Mutating a nanobody against a ferritin-like diiron protein

The target is a ferritin-like diiron domain-containing protein from Chromatiales: MSMRSNSRVIGLLGRALQLEMESAQQHMTRASLVSLWGDQALADHLTRLSDEEMGHADLITRQMLLLGYAPPGLSLNPVRPGRNPDEILALSRAHEWETVRFYEESANWFRRFQPDETGALFAHLLEQELGHVRQLGG

The starting nanobody, numbered sequentially along its chain: QVQLVESGGGLVQPGGSLRLSCAASGFTFSDYYMTWVRQAPGKGPEWIAVILSLGTTDRTDSTKGRFTISRDNAKNTLYLQMTSLKPEDTALYYCAKPDGGPSGLEYRGPGTQVTVSS

Modelled complex:
Amino acid sequence: MSMRSNSRVIGLLGRALQLEMESAQQHMTRASLVSLWGDQALADHLTRLSDEEMGHADLITRQMLLLGYAPPGLSLNPVRPGRNPDEILALSRAHEWETVRFYEESANWFRRFQPDETGALFAHLLEQELGHVRQLGG
Amino acid sequence: QVQLVESGGGLVQPGGSLRLSCAASGFTFSDYYMTWVRQAPGKGPEWIAVILSLGTTDRTDSTKGRFTISRDNAKNTLYLQMTSLKPEDTALYYCAKPDGGPSGLEYRGPGTQVTVSS
Repeated sequence: MSMRSNSRVIGLLGRALQLEMESAQQHMTRASLVSLWGDQALADHLTRLSDEEMGHADLITRQMLLLGYAPPGLSLNPVRPGRNPDEILALSRAHEWETVRFYEESANWFRRFQPDETGALFAHLLEQELGHVRQLGG
Repeated sequence: QVQLVESGGGLVQPGGSLRLSCAASGFTFSDYYMTWVRQAPGKGPEWIAVILSLGTTDRTDSTKGRFTISRDNAKNTLYLQMTSLKPEDTALYYCAKPDGGPSGLEYRGPGTQVTVSS
């Protein structure tokens, strides 16, 4: 059985790309901010998370190109930099949880309606984003 | 008003098993991810496991696969199945629900005590 929807698949990939690029920008901005405050350990941690999110964006981009689509232009939500380390961690966790929810819903849709390599990518990214939530829980 | 009430704790011998329950009310349970956390005396809280609204789970490596989180959305209940219990598992176990606000706060229950002792 095969149910294919190119517009749904492209929409999900585009949303995933948007979420990952937002997360990368937010982590990068917060890393720079806490570095300016003198907290280099937190800055290094957030920088690593930003780099990982850009790696996720690369994987999504490759999948779009394999399907014959150029990634769309994106409109990212404004960054909320946070006022202190606790707020920065809370804002970062909240964004990661939004991304986790999206990947669970999308991976479940692929499993039910279109089990393919795009679905497998989303399941992999879900696992990676759960790891990010654990790293930010501390 | 959000309420979380844990049960199923108690005194057990090393190697034993327990099934903890968390009864939830005051919100649409199936819409939220849920977690188990434990806190041993004199130590900070330790995140144990999470289950997402569609059933995806993740868990800490420190319990080495001995604990399994699950949920029954029809009963508004979260579970933690614990096996091969060790004295170092002695702690207060509580469930948590996300608040969803920018502060990252969670609603937590009062917890249920698990004591592993011979």

Nothing here comes from measurement; every structure and every effect on binding is predicted.

1. Leu54→Phe/Arg59→Pro, in the binder's CDR2, makes predicted binding weaker. Neither this mutant nor the starting design settles into a reliable pose, so contacts cannot explain the drop, and neither mutation can be singled out. The starting design remains the reference, the best so far on which each mutant is built.

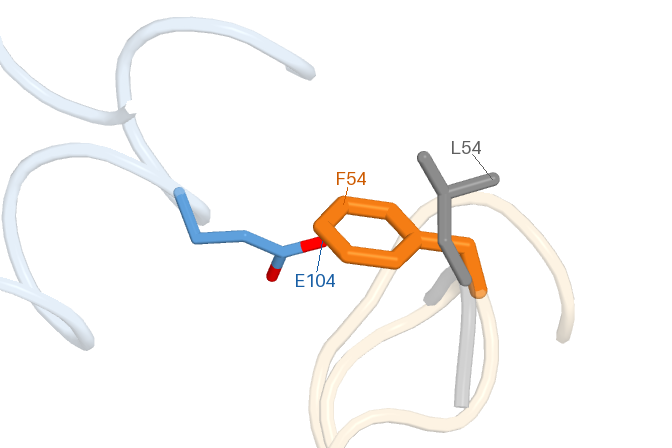
Leu54→Phe near target Glu104, with the old binder laid onto the new pose, the old side chain gray, the new one orange and the target blue. Dashes in these pictures mark polar contacts in a single prediction; some don't hold up in repeat predictions, and the text doesn't count them.

2. Asp58→Tyr, also in CDR2, is predicted to disfavor binding to the target. A small acidic side chain becomes a large neutral ring, but with both poses uncertain, no particular contact can be blamed.

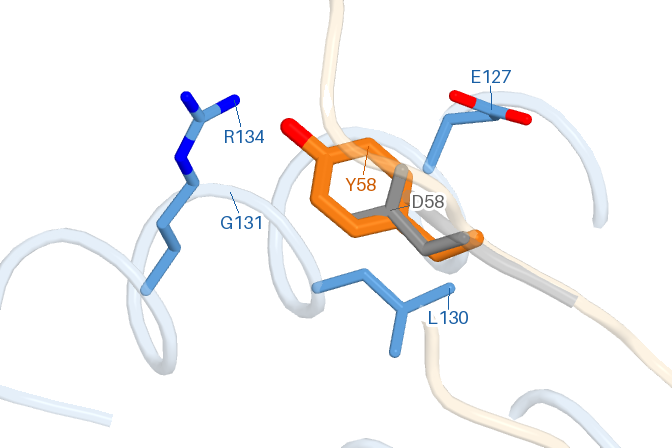
Asp58→Tyr with target Glu127, Leu130, Gly131 and Arg134.

3. For the Tyr32→Ser mutant in CDR1, we'd expect binding to be stronger than the reference's. The binder now has a defined pose, although Ser32 makes no consistent contact with the target. The benefit may be indirect, with removal of the ring letting nearby loops settle. This mutant becomes the reference.

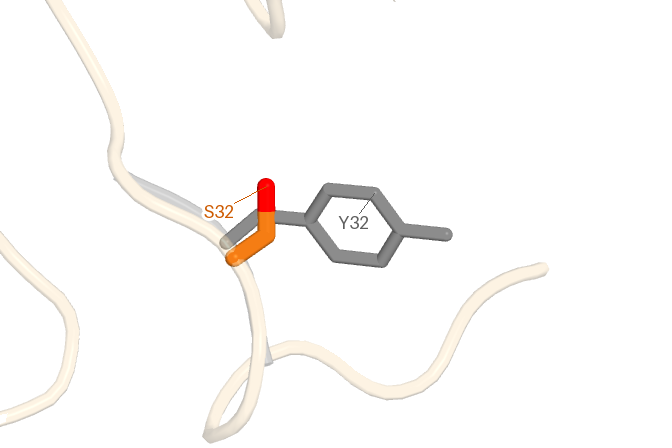
Tyr32→Ser, with no target residue close enough to draw.

4. Grafting Pro98→Leu onto the reference's CDR3 loosens its modelled grip. Proline only grazes target Trp97, whereas leucine rests against it, and binder Tyr33 gains packing with target Arg101 and a hydrogen bond to target Glu104. However, binder Thr56 loses its backbone and side-chain hydrogen bonds to Glu104. Leucine's fit apparently does not repay the rearrangement.

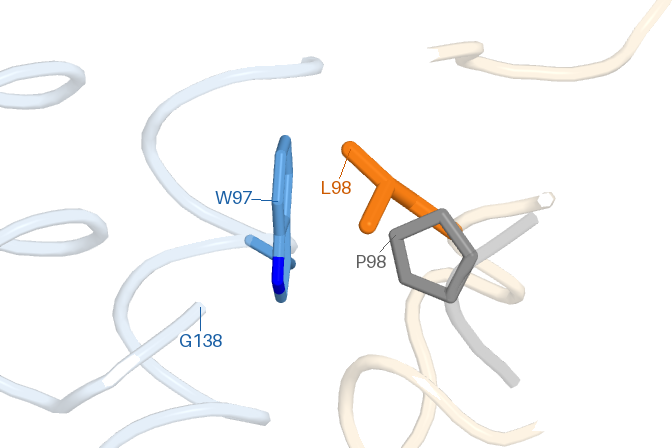
Pro98→Leu with target Trp97 and Gly138, the old binder laid onto the new pose.

5. Introducing Asp58→Tyr/Pro98→Leu sharply decreases predicted affinity, and the pose becomes uncertain. In the reference, binder Asp58 lies against target Leu130 and forms a salt bridge with target Arg134. Tyrosine cannot supply that negative charge, which plausibly explains why the pair fares worse than Pro98→Leu alone.

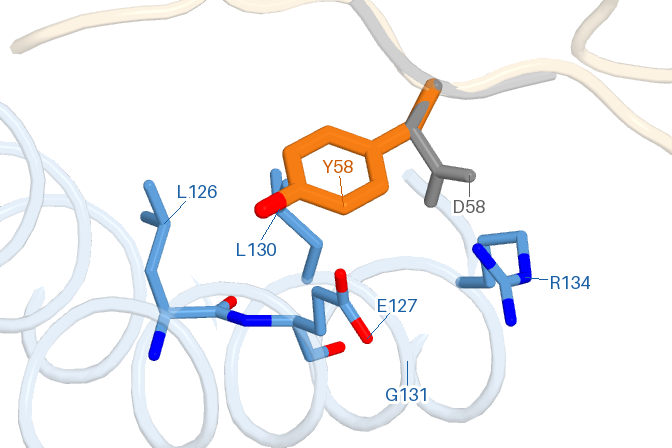
Asp58→Tyr near target Leu130 and Arg134, the mutant laid onto the earlier design's pose.

6. In the modelled complex, Val50→Met is a strongly affinity-reducing change. Binder Val50, in CDR2, sits against target Trp97, while the mutant finds no dependable pose. Both side chains are hydrophobic, so the likely problem is shape: a long, flexible methionine may not fit where a compact valine does.

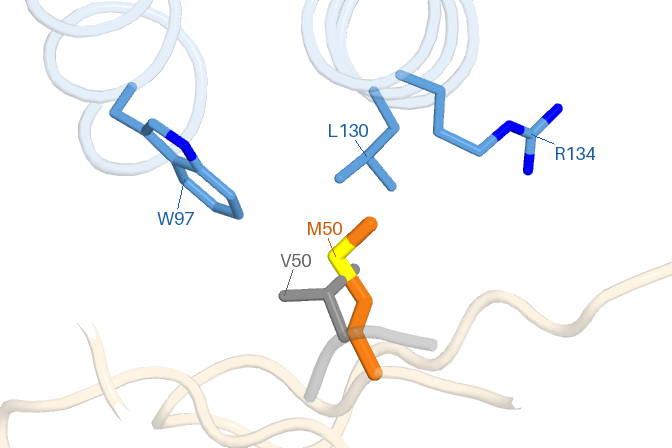
Val50→Met with target Trp97, Leu130 and Arg134.

7. Arg59→Lys makes predicted binding essentially no different. The CDR2 arginine has no lasting contact with the target, and lysine merely brushes target Arg134. Keeping the positive charge at the interface's edge seems to change little, and the mutation is not carried forward.

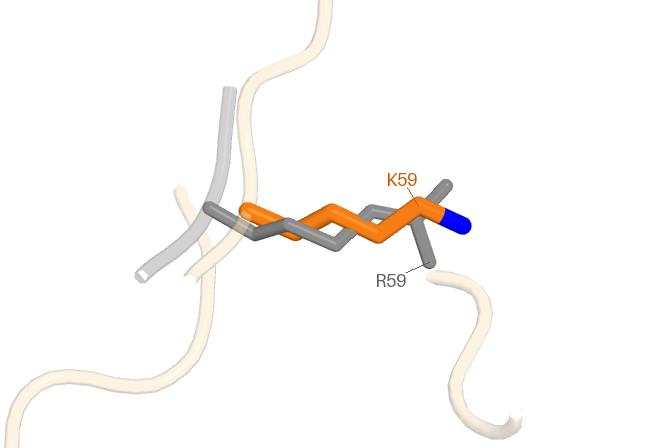
Arg59→Lys, with no target residue near enough to be shown.

8. Gly55→Asn/Asp58→Ile within CDR2 is computed to disfavor binding heavily, leaving no reliable pose. In the reference, the backbone of binder Gly55 hydrogen-bonds to target Glu104, and asparagine might distort that turn. Isoleucine, meanwhile, cannot keep the salt bridge to target Arg134. Either mutation, or both, could be responsible.

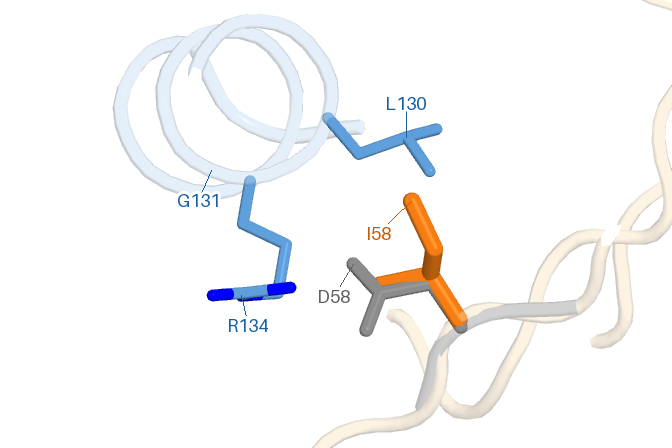
Asp58→Ile with target Leu130, Gly131 and Arg134, the mutant laid onto the earlier design's pose.

9. For the Thr35→Tyr mutant, we'd expect weaker binding than the reference's. This CDR1 threonine does not steadily engage the target, and the mutant's pose is uncertain, so contacts offer no explanation. One possibility is that the larger ring crowds its neighbors.

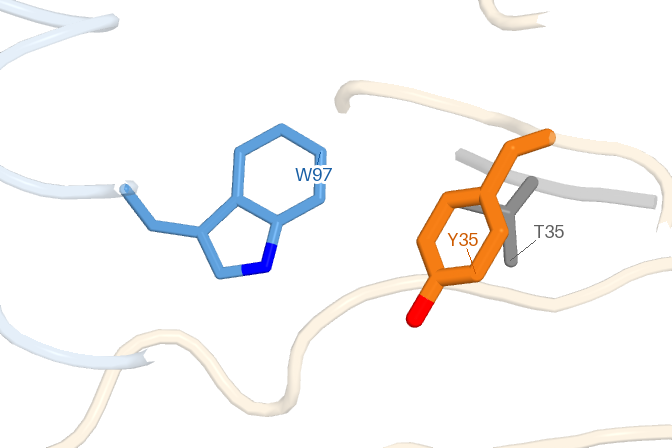
Thr35→Tyr with target Trp97.

10. Grafting Pro98→Leu/Gly100→Met onto the reference leaves its predicted grip about unchanged. The original CDR3 residues only skim target Trp97 and Ala94, respectively, while both replacements press on Trp97. Binder Tyr33 gains a hydrogen bond to target Glu104, but binder Thr56 loses its bonds there and binder Val50 leaves Trp97. Since Pro98→Leu alone is unfavorable, methionine appears to compensate. The reference still carries only Tyr32→Ser.

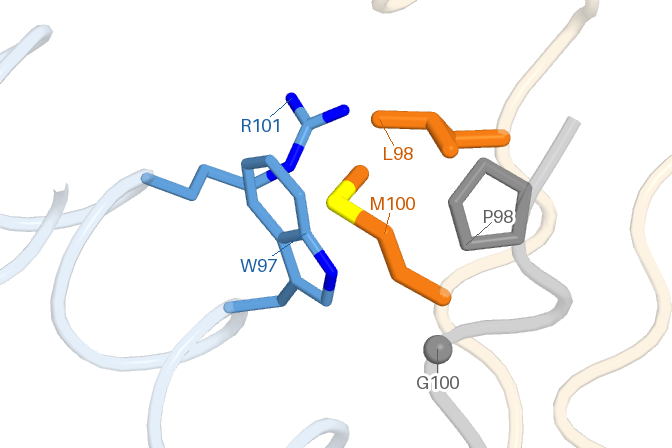
Pro98→Leu/Gly100→Met with target Trp97 and Arg101.

11. Introducing Pro98→Val greatly increases predicted affinity. Valine turns proline's glancing contact with target Trp97 into real packing, and binder Tyr33 now lies against target Val100 and Arg101 and hydrogen-bonds to Glu104. In exchange, binder Leu54 leaves target Glu105, and binder Gly55 and Thr56 lose their backbone bonds to Glu104. Unlike leucine, valine preserves the Thr56 side-chain bond, suggesting that its shorter, branched shape fits better. This is the new reference.

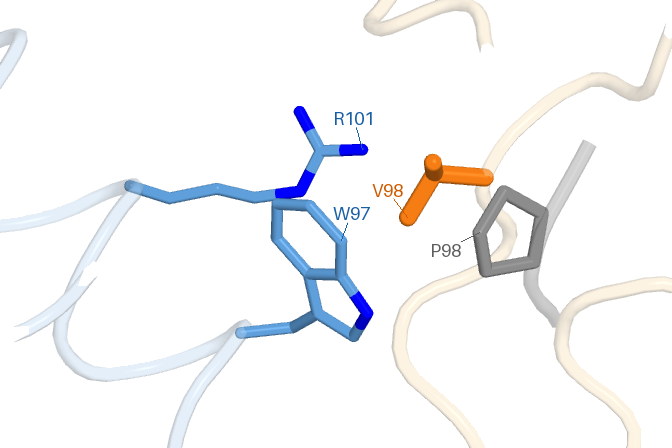
Pro98→Val with target Trp97 and Arg101.

12. For the binder in complex with the target, Val98→Trp is predicted to reduce affinity severely. Tryptophan still meets target Trp97 and also reaches Arg101, but binder Tyr33 loses its packing against target Val100. The bulky ring may prop the surfaces apart, so touching more of the target need not mean fitting better. Valine stays.

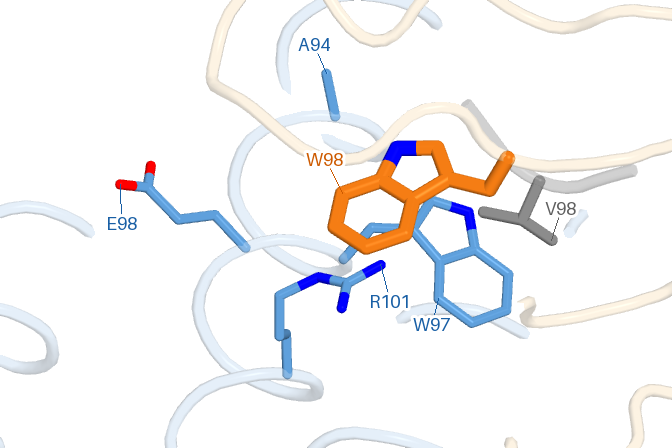
Val98→Trp with target Ala94, Trp97, Glu98 and Arg101.

13. Gly101→Ser/Pro102→Val in CDR3 makes computed binding stronger. Serine lightly touches target Ala94, where glycine had no regular partner, while valine gives up proline's faint contacts with target Ala90 and Leu91. These small shifts do not explain the gain, which may reflect altered loop geometry. Both mutations enter the reference, their separate contributions unknown.

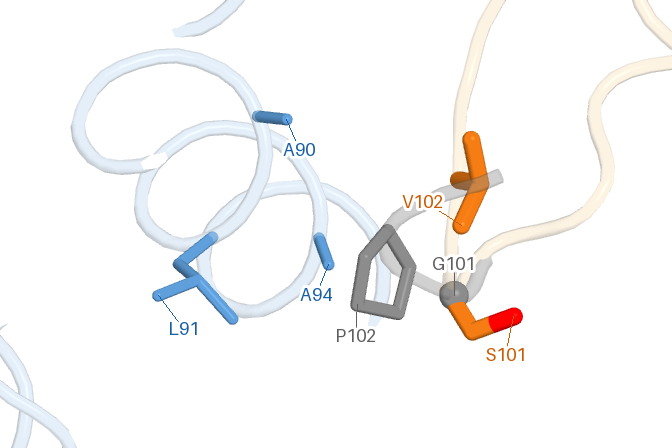
Gly101→Ser/Pro102→Val with target Ala90, Leu91 and Ala94.

14. Leu52→Tyr/Arg59→Asp within CDR2 strongly disfavors modelled binding, and no trustworthy pose remains. Binder Leu52 nestles among target Val100, Glu104 and Leu130, while binder Arg59 only grazes target Arg134. A larger, more polar tyrosine may overfill the leucine's site, though the charge reversal could also contribute. Neither mutation is kept.

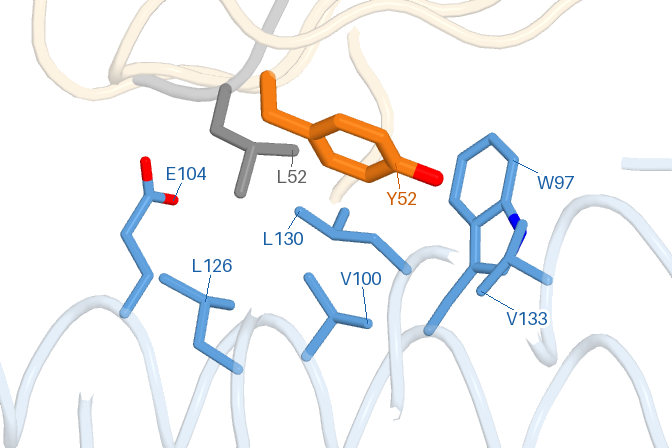
Leu52→Tyr among target residues including Val100, Glu104, Leu126 and Leu130.

15. For the Leu54→Tyr mutant, we'd expect binding to be stronger than the reference's. Like leucine, this CDR2 tyrosine lies against target Glu104 and Asn108 and hydrogen-bonds to Glu104 through its backbone. Binder Val50 gains packing with target Leu130, while binder Ser53 loses a side-chain bond to Glu104. A ring with a polar tip may suit this polar surface better, and the mutation is kept.

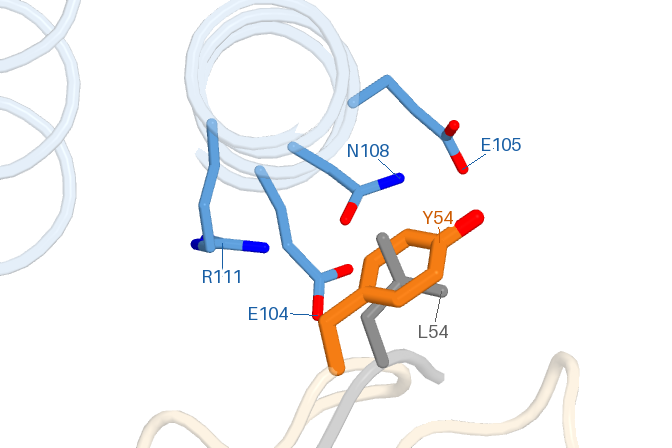
Leu54→Tyr with target Glu104, Glu105, Asn108 and Arg111.

The best design overall carries Tyr32→Ser/Leu54→Tyr/Pro98→Val/Gly101→Ser/Pro102→Val. It has a confidently modelled interface and is predicted to bind far better than the starting nanobody.

Its sequence: QVQLVESGGGLVQPGGSLRLSCAASGFTFSDSYMTWVRQAPGKGPEWIAVILSYGTTDRTDSTKGRFTISRDNAKNTLYLQMTSLKPEDTALYYCAKVDGSVSGLEYRGPGTQVTVSS

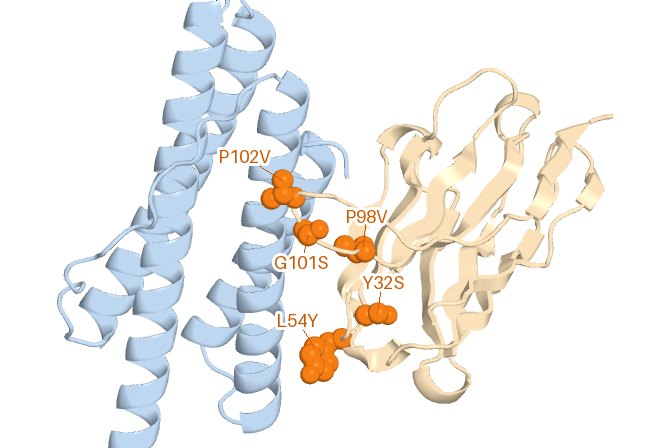
The whole final complex, with the target pale blue, the binder pale orange and side chains that differ from the start as orange spheres.

So what does this target want? The predictions favor modestly sized hydrophobic side chains against its helices: binder Val98 on target Trp97, binder Val50 on target Leu130, and binder Leu52 among target Val100, Leu126 and Leu130. Around them, binder Trp47 meets target Arg134 and Gly138, binder Thr56 meets target Leu126, and binder Val102 now rests on target Leu91.

They also favor partners for the target's charges. Target Glu104 takes hydrogen bonds from binder Tyr33 and the backbones of binder Ser53 and Tyr54, with both tyrosines adding packing. Target Arg134 pairs with the binder's acidic Asp58, and every mutant replacing that aspartate fares worse.

Elsewhere on the binder, the predictions favor a small serine at 32 and the Ser101/Val102 pair. They argue against leucine alone or tryptophan at 98, methionine at 50, tyrosine at 35 and the Tyr52/Asp59 combination. Near target Trp97, a compact fit appears to count for more than added bulk.